The starting design was a nanobody set against a GDSL-type esterase/lipase family protein from Streptomyces mirabilis, with all three CDR loops in contact. Every structure and outcome here was predicted, and none was measured.

Target sequence: MVRGEGRPAFRAGRSRPGGVEAVVVLLGLNDIGFSETDEQPTYKPAPVVEADELIDGYRELIRQARGRGLRAIGATLLPFGGSDHWGERAAKVSREVNGWILGAGEWDAVVDLNGVLADPEDPDRLRGVYDFGDHLHPNDAGYEVMAEEVAGCF

Starting nanobody, numbered sequentially rather than by an antibody scheme: QVQLQESGGGLVQAGGSLRLSCTASGRTLSIPAMGWFRQAPGKDREFVAAINLRGGSTDNAGSVKGRFTISRDNAKNTVYLQMNSLKPEDTAVYYCAASRGYRLRDLGFKVYWGQGTQVTVSS

CDR3 supplied most of the interface. Its Arg100, Tyr102 and Lys110 made backbone-to-backbone hydrogen bonds with target Val110, Asp108 and Cys153 respectively, while its Phe109 lay against target Arg71, Ile73, Asp108, Ala109 and Cys153. In CDR1, Arg27 formed salt bridges with target Glu148 and Glu149, and Ser30 hydrogen-bonded to the backbone of target Asp112. Arg54 of CDR2 rested on target Leu102 and Gly103.

The first candidate, G101K in CDR3, sent computed binding sharply down. The glycine had only grazed target Asp108 and Ala109, and with lysine the nanobody could not be placed reliably. Between two backbone-bonded neighbours, there was probably little room for a side chain.

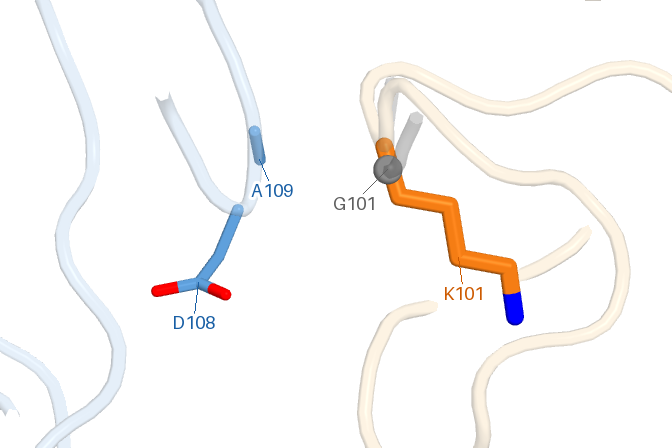
G101K beside target Asp108 and Ala109, with the old residue in gray, the new in orange and the target's in blue. Each close-up shows one of several predicted models, with close polar atoms joined by dashes; the discussion ignores those that don't recur across predictions.

With G101L, computed binding also fell steeply, leaving the starting design as the incumbent. Again no dependable pose emerged. Since leucine is neutral, bulk or the loss of glycine's backbone freedom seemed a likelier cause than charge.

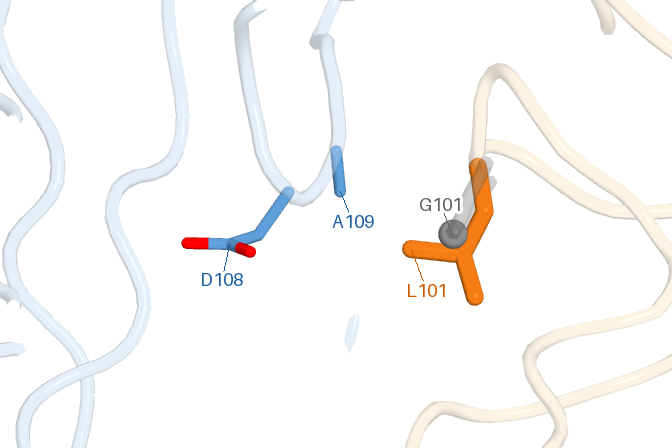
G101L with target Asp108 and Ala109.

Y102L raised computed binding greatly and became the incumbent. Leucine gave up the tyrosine's hydrogen bond to the backbone of target Leu102, kept the backbone pairing with target Asp108, and nestled against target Gly105, Trp107 and Asp108. Binder Leu29 also reached target Val116. A compact aliphatic group apparently fitted this target loop better than a long aromatic one.

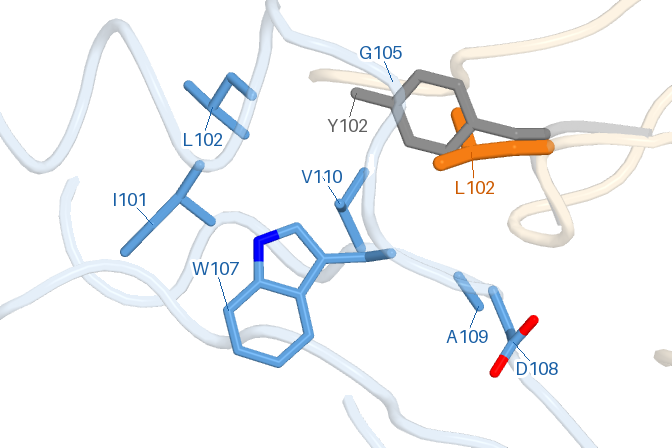
Y102L among target Leu102, Gly105, Trp107, Asp108 and Val110.

Computed binding dropped far below the incumbent's with S30E/R100I, which yielded no trustworthy pose. Isoleucine could not reproduce binder Arg100's salt bridge to target Glu149, and glutamate brought negative charge to a position that had touched target Asp112. Either could have been responsible.

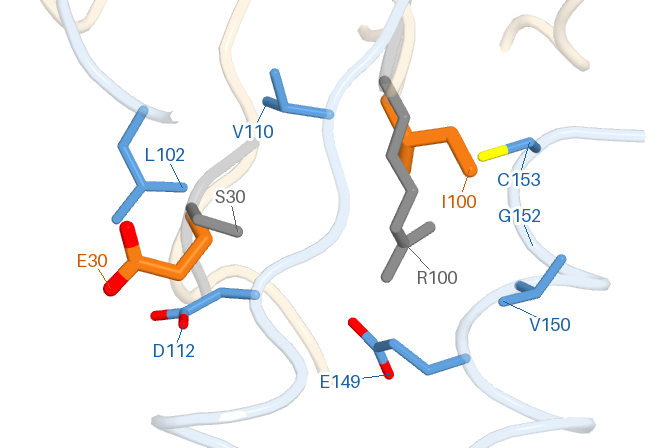
S30E/R100I laid onto the earlier design's pose, near target Val110, Asp112, Glu149 and Cys153.

The CDR2 pair R54Y/G55N moved computed binding up and was carried forward. Tyr54 lay on target Leu102 and Val110, while Asn55 touched target Gly103 and hydrogen-bonded to its backbone, where glycine had made no lasting contact. These gains seemingly outweighed the loss of hydrogen bonds from binder Ser30 and Tyr112 to the target backbone, though neither replacement was tested alone.

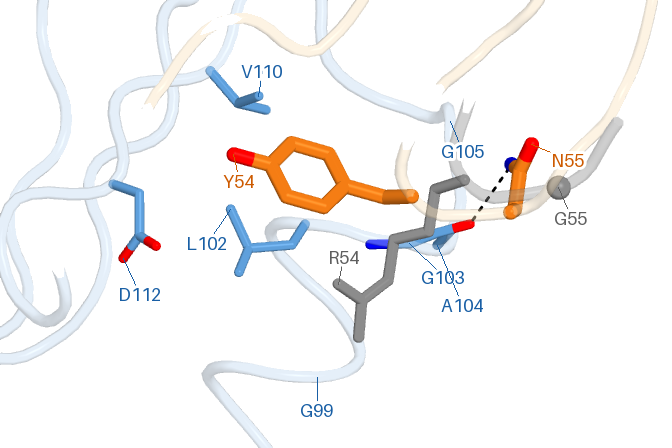
R54Y/G55N with target Leu102, Gly103 and Val110.

R27L left computed binding about level, and the incumbent stayed. The salt bridges to target Glu148 and Glu149 vanished, while binder Ser30 and Tyr112 regained their bonds to the target backbone. Either this compensated or the bridges were worth little, as is common for charge pairs exposed to water.

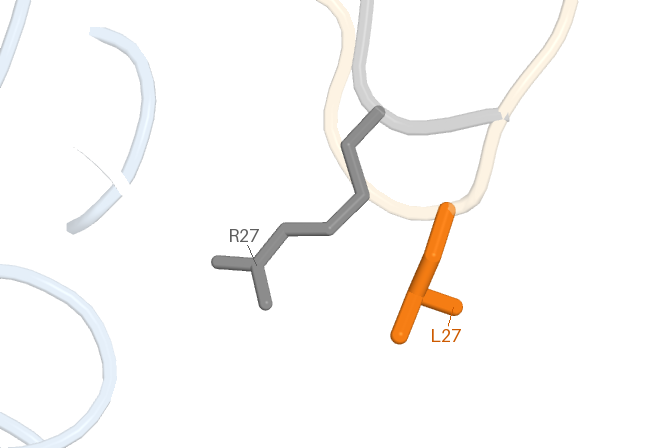
R27L with the old binder laid onto the new pose and no target residue near enough to draw.

F109Y, in CDR3, drove computed binding far down. Tyrosine kept all of phenylalanine's neighbours and added target Phe154, while binder Ser30 slipped off target Asp112, so the contacts hardly explained the fall. One possibility was that the hydroxyl shed its water in a largely nonpolar patch without finding a hydrogen-bond partner.

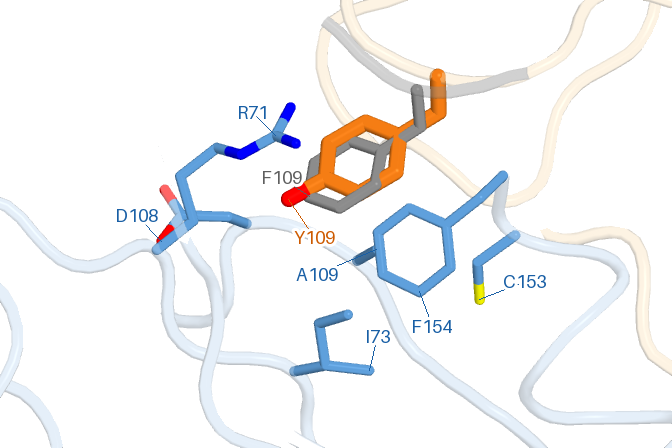
F109Y against target Arg71, Ile73, Asp108, Ala109, Cys153 and Phe154.

R27K made no appreciable difference to computed binding and was not kept. Although still positive, lysine held no steady contact with the target, and binder Ser30 traded its hydrogen bond to target Glu149 for one to the backbone of target Asp112. The arginine's bridges again looked dispensable.

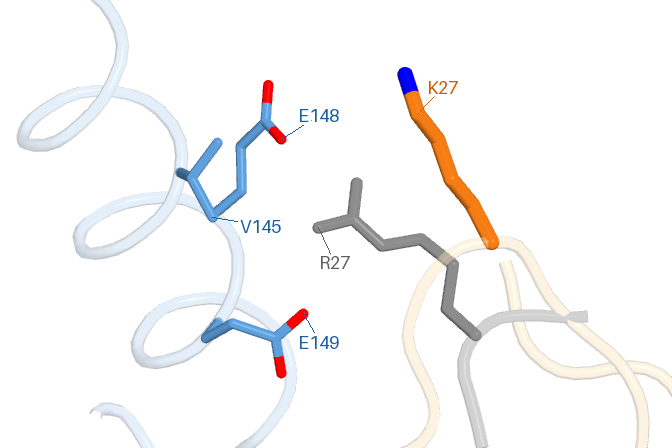
R27K with target Val145, Glu148 and Glu149.

After Y54F, computed binding held roughly steady, and the incumbent kept its tyrosine. Phenylalanine still leaned on target Leu102, though no longer on target Val110, suggesting that the hydroxyl added little.

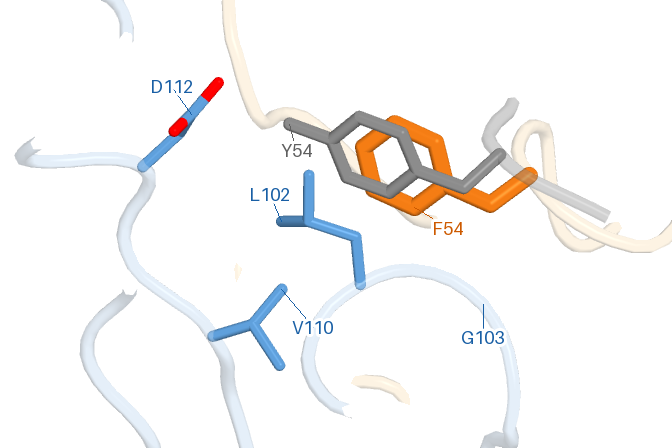
Y54F near target Leu102, Gly103, Val110 and Asp112.

The candidate G101V/Y112N lowered computed binding severely. Valine, like glycine, merely brushed target Asp108 and Ala109, and asparagine lost the tyrosine's faint contact with target Gly152. Binder Asp106 also came near target Asp108, a like charge. The earlier replacements of Gly101 made valine the main suspect, without clearing asparagine.

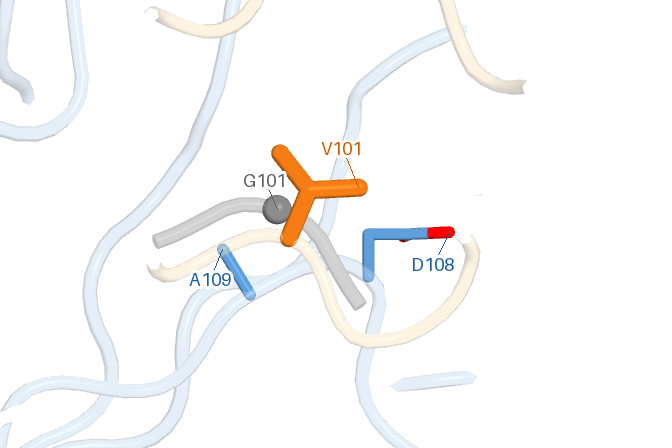
G101V beside target Asp108 and Ala109.

Computed binding was essentially unchanged by F109W, so phenylalanine remained. Tryptophan covered the same patch, reached target Ala22 and Phe154, and hydrogen-bonded to the backbone of target Asp108, all for no net gain. That a larger ring was tolerated suggested tyrosine's difficulty had been its hydroxyl rather than its size.

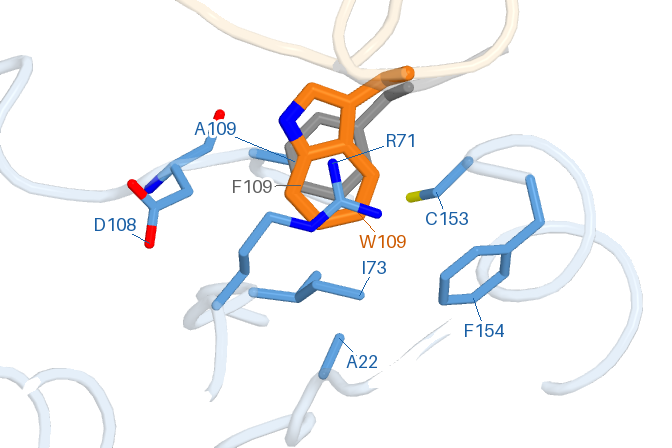
F109W among target Ala22, Arg71, Ile73, Asp108, Cys153 and Phe154.

K110N likewise left computed binding about where it was and did not displace the incumbent. Asparagine preserved the backbone pairing with target Cys153 and the contact with target Phe154, adding a hydrogen bond to the backbone of target Gly152. This position probably worked mainly through its main chain.

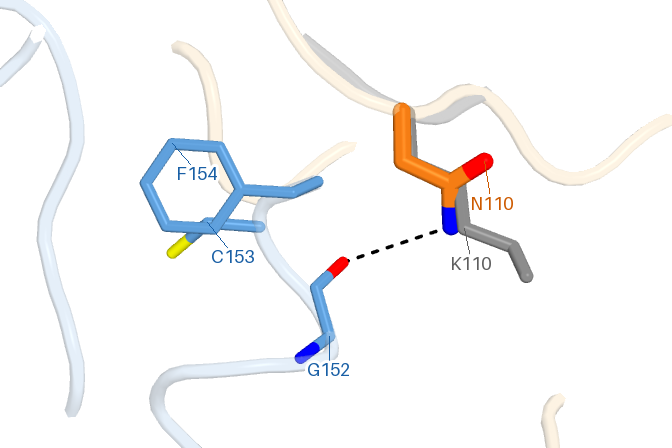
K110N alongside target Gly152, Cys153 and Phe154.

With L29I/L102K, computed binding went a long way down. Ile29 settled onto target Gly115 and Val116. Lys102 kept its backbone pairing and hydrogen-bonded to target Gly105, but lost the leucine's packing against target Trp107 and Val110 and put positive charge near target Arg66. Lysine thus seemed the likelier cause, although it was not tested separately.

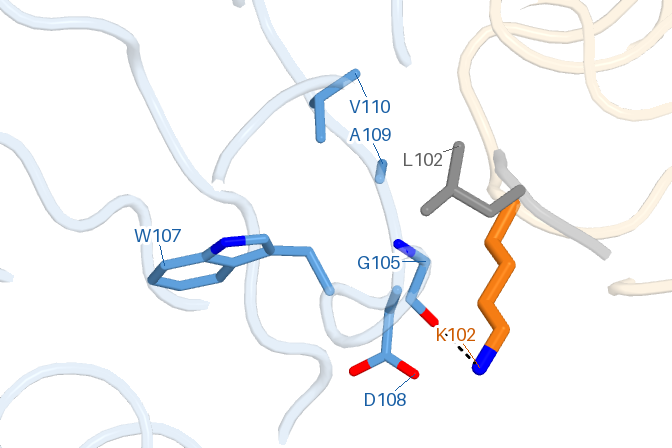
L102K with target Gly105, Trp107, Asp108 and Val110.

G101P/R103Q cut computed binding heavily. Glutamine lost the arginine's salt bridge to target Asp108, and binder Arg100 and Leu102 both lost their backbone pairing with the target. Proline's rigid ring may have distorted the stretch between them, but the two replacements could not be disentangled.

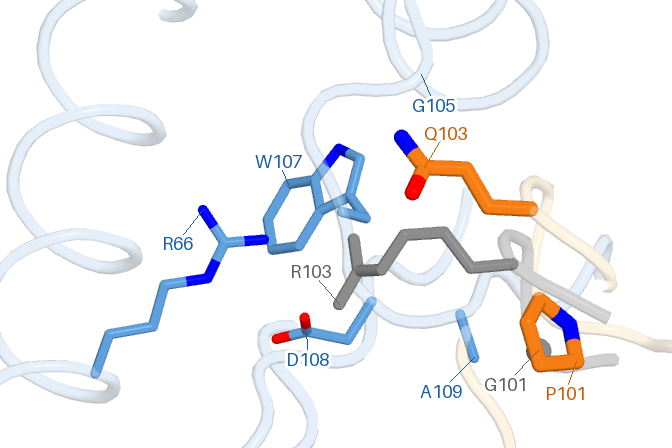
G101P/R103Q near target Arg66, Trp107, Asp108 and Ala109.

S30R/G108E took computed binding up and became the incumbent. In CDR1, Arg30 exchanged the serine's hydrogen bond to target Glu149 for a salt bridge with target Asp112, and stretched along target Gly115 and Val116; binder Thr28 met that valine too. In CDR3, Glu108 formed a salt bridge with target Arg71, which glycine had scarcely reached, despite lying near target Asp108. Complementary charges plausibly helped, though neither replacement could be credited alone.

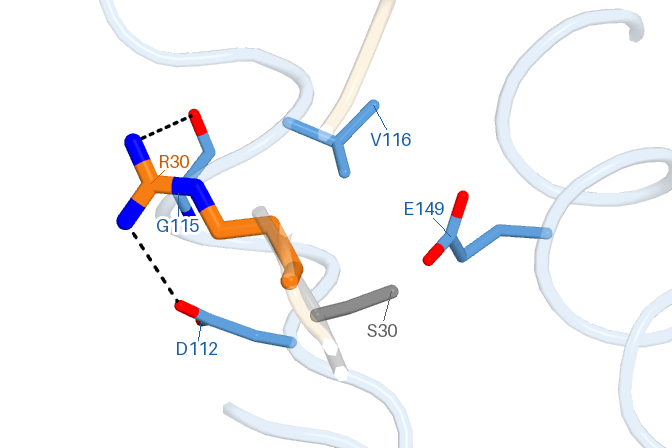
S30R with target Asp112, Gly115, Val116 and Glu149.

That candidate was the best overall, carrying S30R/R54Y/G55N/Y102L/G108E. Its computed binding stood far above the starting design's, and its interface was predicted with confidence.

Final sequence: QVQLQESGGGLVQAGGSLRLSCTASGRTLRIPAMGWFRQAPGKDREFVAAINLYNGSTDNAGSVKGRFTISRDNAKNTVYLQMNSLKPEDTAVYYCAASRGLRLRDLEFKVYWGQGTQVTVSS

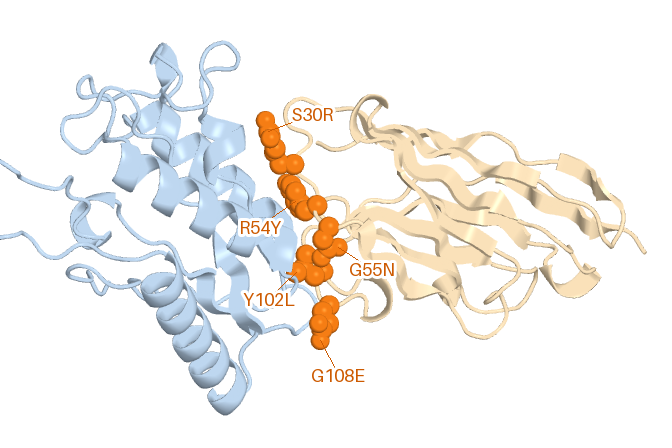
The whole final complex, with the target in pale blue, the binder in pale orange and side chains that differ from the start as orange spheres.

Against this target, the predictions favored a CDR3 anchored by backbone hydrogen bonds from binder positions 100, 102 and 110, with glycine at 101, a compact hydrophobic leucine at 102, and phenylalanine or tryptophan at 109. Binder Arg100 and Arg103, facing target Glu149 and Asp108, appeared worth keeping, though each was replaced only within a pair. Around this core, the favored combinations were an aromatic ring at binder position 54 with asparagine at 55, and arginine at 30 with glutamate at 108, opposite target Asp112 and Arg71. Binder positions 27 and 110 tolerated the side chains tried. The predictions argued against replacing the binder's Gly101 or putting tyrosine at 109 and, less certainly, against lysine at 102 or an acid at 30.